# Reshaping a nanobody against an Elizabethkingia protein

The starting design is a nanobody (VHH) that rests against helices, loops and nearby strand residues of a heme-degrading domain-containing protein from Elizabethkingia anophelis. Structures and outcomes are computed rather than measured, so every verdict on binding is a prediction.

Target: MEIINLEQFNNRIAFEIGTKVIDLAKSRNQYIAIEIIRLNHTVFLYVDDTLSMDKNNWLRRKSNVSKQFGRSSLSVKNSLLNSNTTLYEKYGLNENDYTAKGGSIPIFVKEAGMVALITVSGLQDEEDHNIIIEALENYLK

Starting binder: QVQLVESGGGLVQAGGSLRLSCAASGSTGNILERGWYRQAPGKQRELVAAIFFSGSIYYADSVKGRFTLSRDNAKNTVYLQMNSLKPEDTAVYYCNVYRNTSYWGQGTQVTVSS

Backbone model:
């Protein structure tokens, strides 16, 4: 899934989706950090006690990629791997601010465009990406 | 499917200018990235300029200040204005868009004579 499409988005929906991701991780005995941002302002943030955001800035660096490219950070990673290149080599994007690893997905609302970014860290990057999708599928039932 | 048609290539003297156009047709909703690549004989294809989803624009160091990428959303068209052309700009120029995968034009030849 390169993007998330919703009929509407607001701060309560962000809270509901965010807690579904946390609950899914907890049910799997997994520890995550999760952030949902509306453009440049955070509307949901949770970091398990076993994690530290300060070491690597994974949430910010992943969300910068999905914001820049309008698609999931995993999709960008796969494109770079298929072309045997890096963000810096191809686009001049510094790794201090950008990381092409799975776990960030932009949220779109019809006729409003991109309204938010949802980002997870703490697992393997493909698992960070997939837990968002799985939680969202359960939320939209 | 996205179909891409390039135009505007040709032969020009060093110091001259050309404007390349790339018109997109077909399923053009949700195009996330548009740009131009080039490939000189015996070289790998390289990115020249791209417009990202964010609206920011990348230029390769070799063309900064000389080339300008722009778009006309009403015509689904991107343009590459190439000024102060040099013989080393001689290449086949390819239009590229990313939607769900990369789509490529057939290429247009640009030849800069000394």

Numbering is sequential along each chain, not an antibody scheme. In the binder's CDR2, Phe52, Phe53, Ser54 and Ser56 cover the target's Gln68 to Gly70. Binder Glu33, Tyr37, Leu47 and Tyr58 gather around target Lys90 and Tyr91, while binder Leu32 and Tyr98 meet target Arg71.

## Design 1

Problem: What does Tyr98Asn do in CDR3?

Solution: It ranks lower and is dropped. The tyrosine lies against target Arg71 and hydrogen-bonds to it and to Glu2. With asparagine, which may be too short to reach them, the binder cannot be placed reliably.

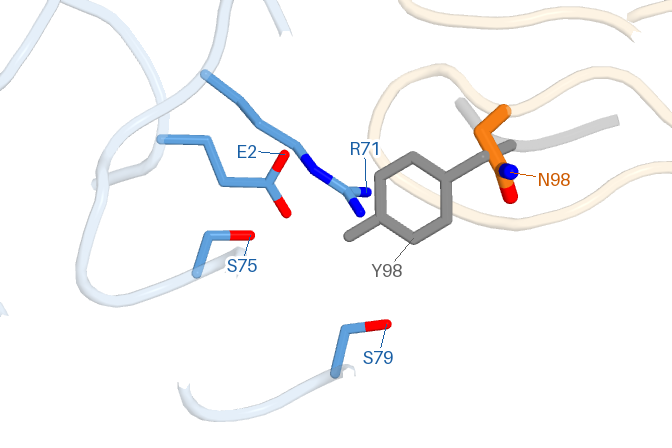
Tyr98Asn near target Glu2 and Arg71, with the old side chain gray, the new one orange and target residues blue. Each close-up shows one of several predicted models, with close polar atoms joined by dashes; some don't hold up in repeat predictions, and the text doesn't count them.

## Design 2

Problem: How does Leu32His fare in CDR1?

Solution: It scores above the start and is kept. Like leucine, histidine rests against target Arg71, but its polar ring also hydrogen-bonds to the target's Gly70 backbone, a plausible source of the gain.

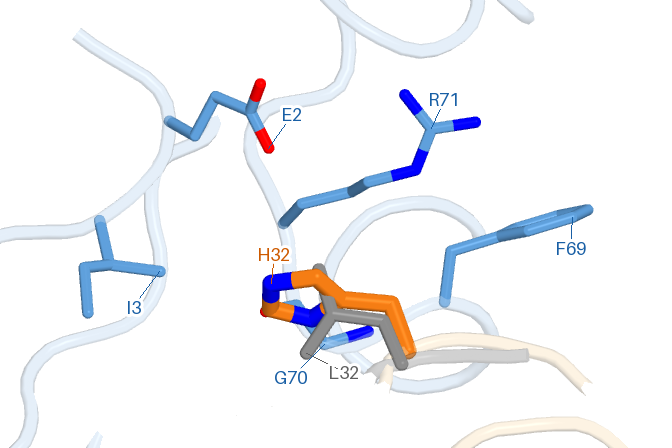
Leu32His beside target Gly70 and Arg71.

## Design 3

Problem: What follows from Phe53Leu in CDR2?

Solution: The swap ranks higher and carries forward. Phenylalanine touches target Phe69, Gly70, Phe108 and Met114, whereas leucine nestles against Gly70 alone. Its backbone hydrogen bond moves from target Gln68 to Phe69, and binder His32 switches its bond from target Gly70 to Glu2. The smaller side chain may let the loop settle more comfortably.

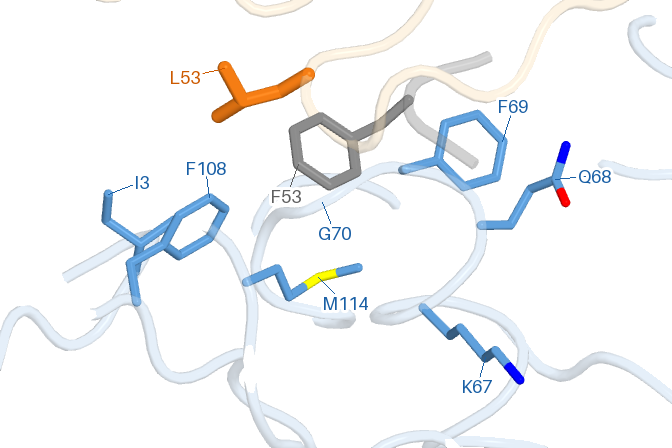
Phe53Leu among target Phe69, Gly70, Phe108 and Met114.

## Design 4

Problem: How does the CDR1 pair Thr28Ile/His32Tyr compare?

Solution: It ranks better, and both swaps stay. Tyr32 trades histidine's hydrogen bond to target Glu2 for close packing and remains against target Arg71. Binder Ser54 gains contact with target Met114 and the Lys67 backbone. Position 28 has no lasting contact either way, so the broader ring is the likelier cause, though neither swap is tested alone.

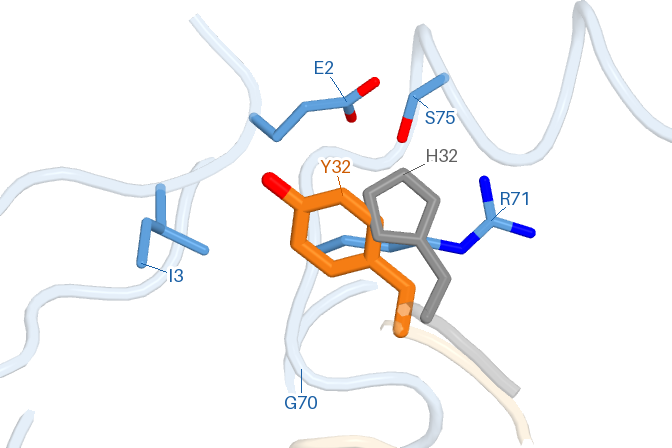
His32Tyr beside target Glu2 and Arg71.

## Design 5

Problem: What is the effect of Thr101Ser in CDR3?

Solution: It ranks about level with the best design so far, so threonine stays. Neither side chain engages the target consistently, which probably makes the lost methyl group unimportant.

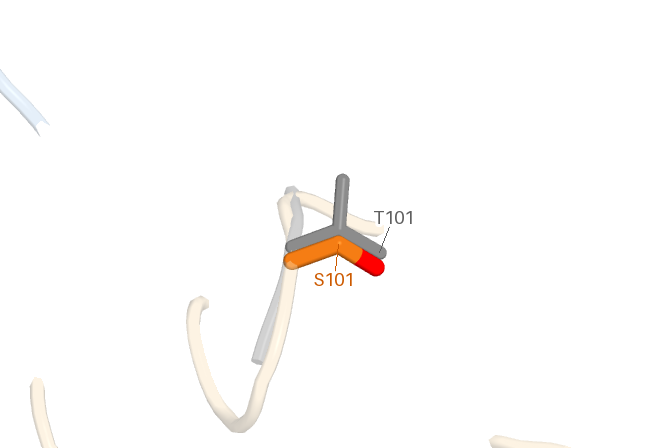
Thr101Ser, with no target residue near enough to draw.

## Design 6

Problem: How does Phe52Ala/Tyr98Ser fare across CDR2 and CDR3?

Solution: It ranks far lower and is discarded. The swaps remove one ring from target Phe69 and Tyr91 and another from target Arg71 and Ser79, and no dependable arrangement emerges. Either loss could be responsible.

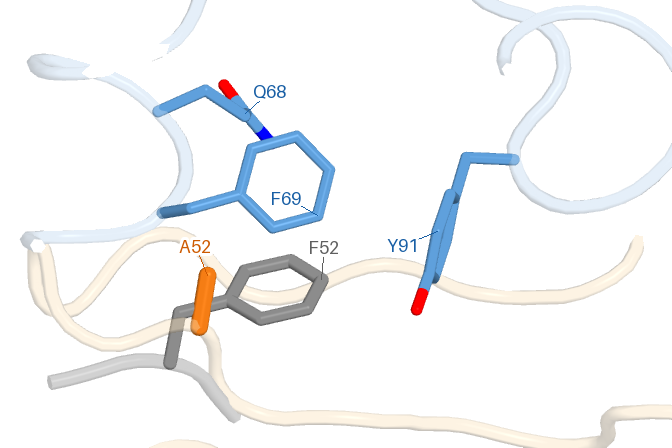
Phe52Ala, laid onto the earlier pose, near target Phe69 and Tyr91.

## Design 7

Problem: What does Glu33Val/Leu53Val do in CDR1 and CDR2?

Solution: The pair is expected to hurt greatly and is set aside. Valine cannot reproduce Glu33's hydrogen bond to target Tyr91, and may fall short of Leu53's reach to target Ile3, Gly70 and Phe108. The binder's placement becomes uncertain, and the two effects cannot be separated.

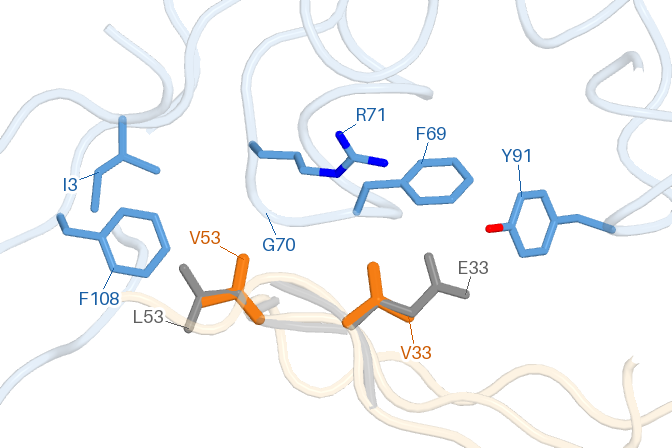
Glu33Val/Leu53Val, laid onto the earlier pose, near target Ile3, Gly70, Tyr91 and Phe108.

## Design 8

Problem: What happens with Phe52Leu alone in CDR2?

Solution: It scores far below the best design so far, so phenylalanine stays. Leucine is also hydrophobic, yet yields no convincing complex. This suggests that target Phe69 and Tyr91 favor a flat aromatic partner.

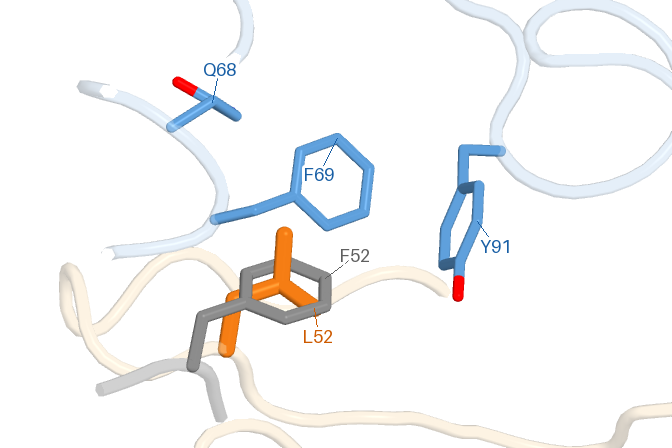
Phe52Leu beside target Gln68, Phe69 and Tyr91.

## Design 9

Problem: How does the CDR2 pair Phe52Leu/Ser54Tyr compare?

Solution: It ranks far worse and is dropped. Leu52 touches target Gln68 and Phe69 but loses Tyr91. Tyr54 stays against target Met114 without serine's bonds to the Lys67 and Gln68 backbone. A new salt bridge from binder Glu33 to target Lys90 apparently cannot compensate. Since Phe52Leu alone is very costly, tyrosine's share is unclear.

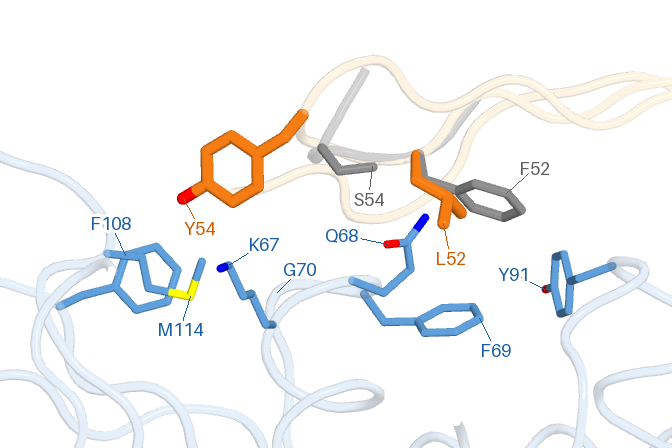
Phe52Leu/Ser54Tyr, with the old binder laid onto the new pose, near target Gln68, Phe69, Tyr91 and Met114.

## Design 10

Problem: What follows from Ser56Asn/Tyr58His/Arg99Ile/Ser102Asp across CDR2 and CDR3?

Solution: The set is expected to help, and all four carry forward. Asn56 keeps serine's contact with target Gln68 and adds hydrogen bonds to the Lys67 and Gln68 backbone, while binder Ser54 releases Lys67. His58 still lies against target Tyr91 and now bonds to its backbone. Position 99 has no stable contact, and Asp102 only grazes target Ser83. The new bonds may explain the gain, but no swap is isolated here.

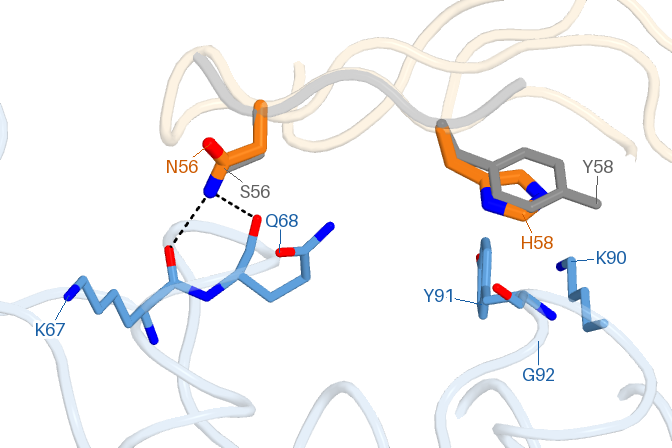
Ser56Asn/Tyr58His near target Lys67, Gln68 and Tyr91.

## Design 11

Problem: What is the effect of Ser54Leu in CDR2?

Solution: It ranks worse, so serine stays. Leucine preserves the contact with target Met114 but loses the hydrogen bond to the Gln68 backbone, and binder Asn56 loses its bond to target Lys67. A small polar residue seems to suit this spot.

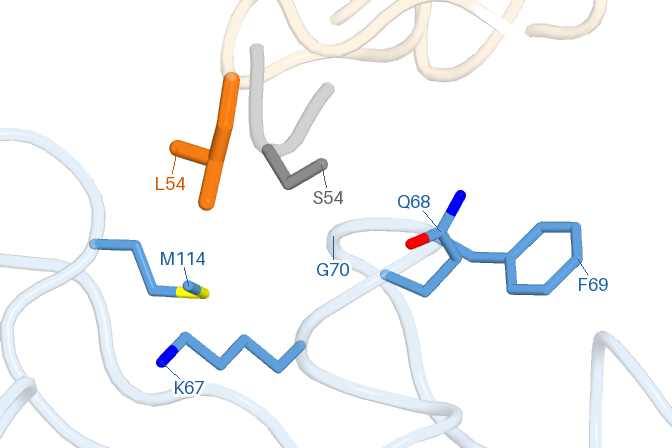
Ser54Leu beside target Lys67, Gln68 and Met114.

## Design 12

Problem: How does Tyr32Ser/Phe52Gly/Tyr98Phe/Ile99Val fare across all three CDRs?

Solution: Ranking far lower, it is discarded. The binder loses the rings facing target Glu2 and Arg71 at position 32 and target Phe69 and Tyr91 at 52, plus Tyr98's hydroxyl, and finds no clear seating. Design 8 makes position 52 a suspect, though the others may contribute.

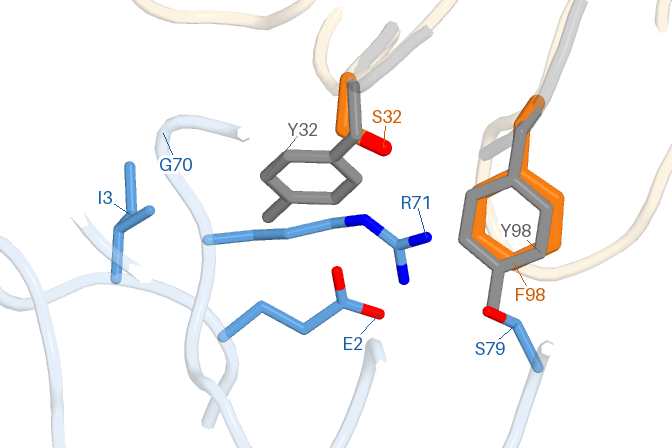
Tyr32Ser/Tyr98Phe, laid onto the earlier pose, near target Glu2, Arg71 and Ser79.

## Design 13

Problem: What does His58Phe do in CDR2?

Solution: The ranking is essentially unchanged, and histidine stays. Phenylalanine still rests on target Tyr91 but gives up the backbone hydrogen bond, suggesting that a ring is enough here.

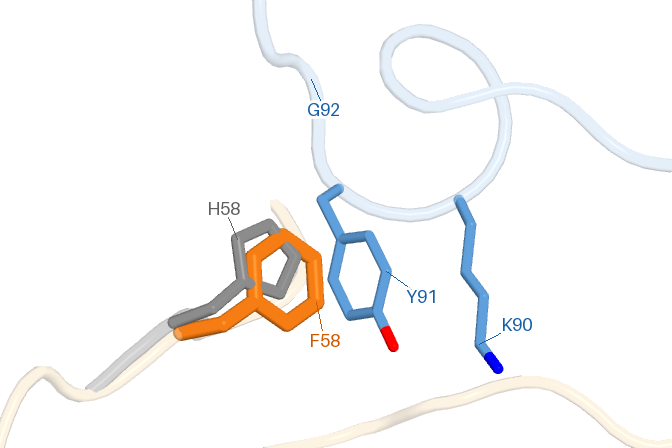
His58Phe beside target Lys90, Tyr91 and Gly92.

## Design 14

Problem: What happens with Ser54Glu/Tyr98Pro in CDR2 and CDR3?

Solution: The pair scores far below the best design so far and is dropped. Glutamate puts a charge where serine bonds to the target's Gln68 backbone, while proline removes the aromatic ring from target Arg71 and Ser79 and may distort CDR3. With no trustworthy model of the complex, the cause remains open.

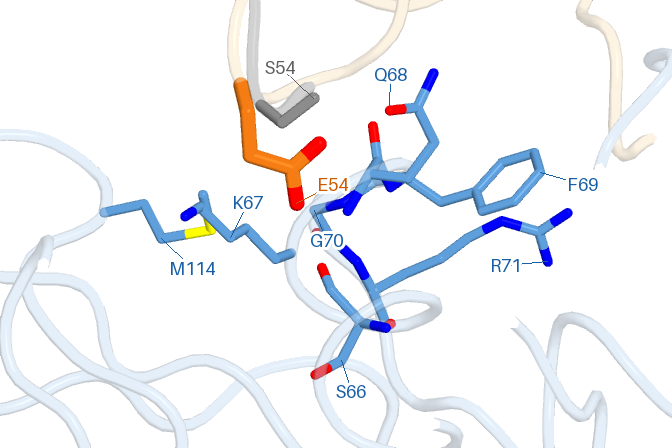
Ser54Glu, laid onto the earlier pose, near target Lys67, Gln68 and Met114.

## Design 15

Problem: How does Tyr32Ser fare alone in CDR1?

Solution: It is expected to hurt, so tyrosine stays. Serine hydrogen-bonds to target Arg71 and the Phe69 backbone but no longer touches Glu2. Meanwhile, binder Ser54 loses its hold on target Gln68 and Met114. The new bonds apparently do not repay these losses.

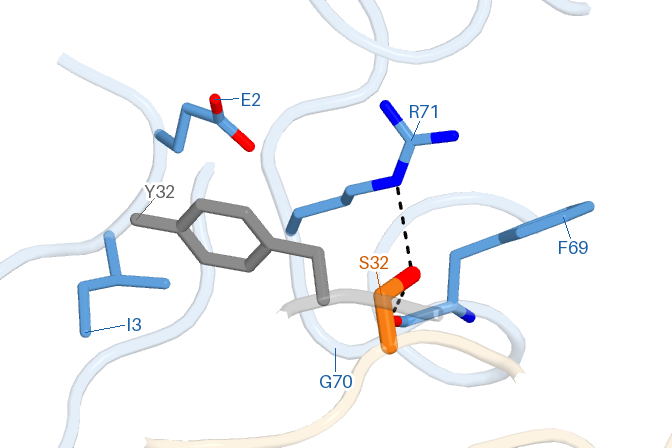
Tyr32Ser beside target Glu2, Phe69 and Arg71.

## What this target wants

Design 10 is the overall best, ranking far above the start with a confidently predicted interface. It carries Thr28Ile/Leu32Tyr/Phe53Leu/Ser56Asn/Tyr58His/Arg99Ile/Ser102Asp.

Final binder: QVQLVESGGGLVQAGGSLRLSCAASGSIGNIYERGWYRQAPGKQRELVAAIFLSGNIHYADSVKGRFTLSRDNAKNTVYLQMNSLKPEDTAVYYCNVYINTDYWGQGTQVTVSS

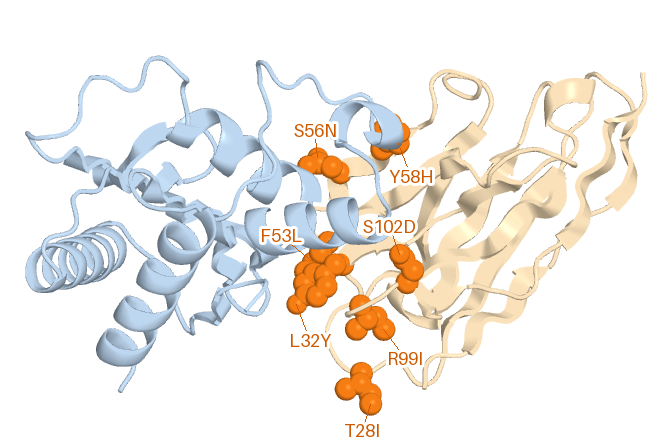
The final complex, with the target pale blue, the binder pale orange and side chains that differ from the start as orange spheres.

The predictions favor aromatic rings on the binder: Phe52 against target Phe69 and Tyr91, and Tyr32 and Tyr98 around target Arg71. At position 58, histidine and phenylalanine serve about equally. They also favor leucine over phenylalanine at 53, and small polar residues, Ser54 and probably Asn56, along the target's Lys67 and Gln68 backbone. Binder Glu33, Tyr37 and Leu47 cover target Lys90 and Tyr91, though none is tested alone.

The predictions argue against replacing Phe52 above all, and against shrinking position 32 or 98 or putting a bulky hydrophobe at 54. Extra hydrogen bonds do not guarantee a better rank when other contacts are lost.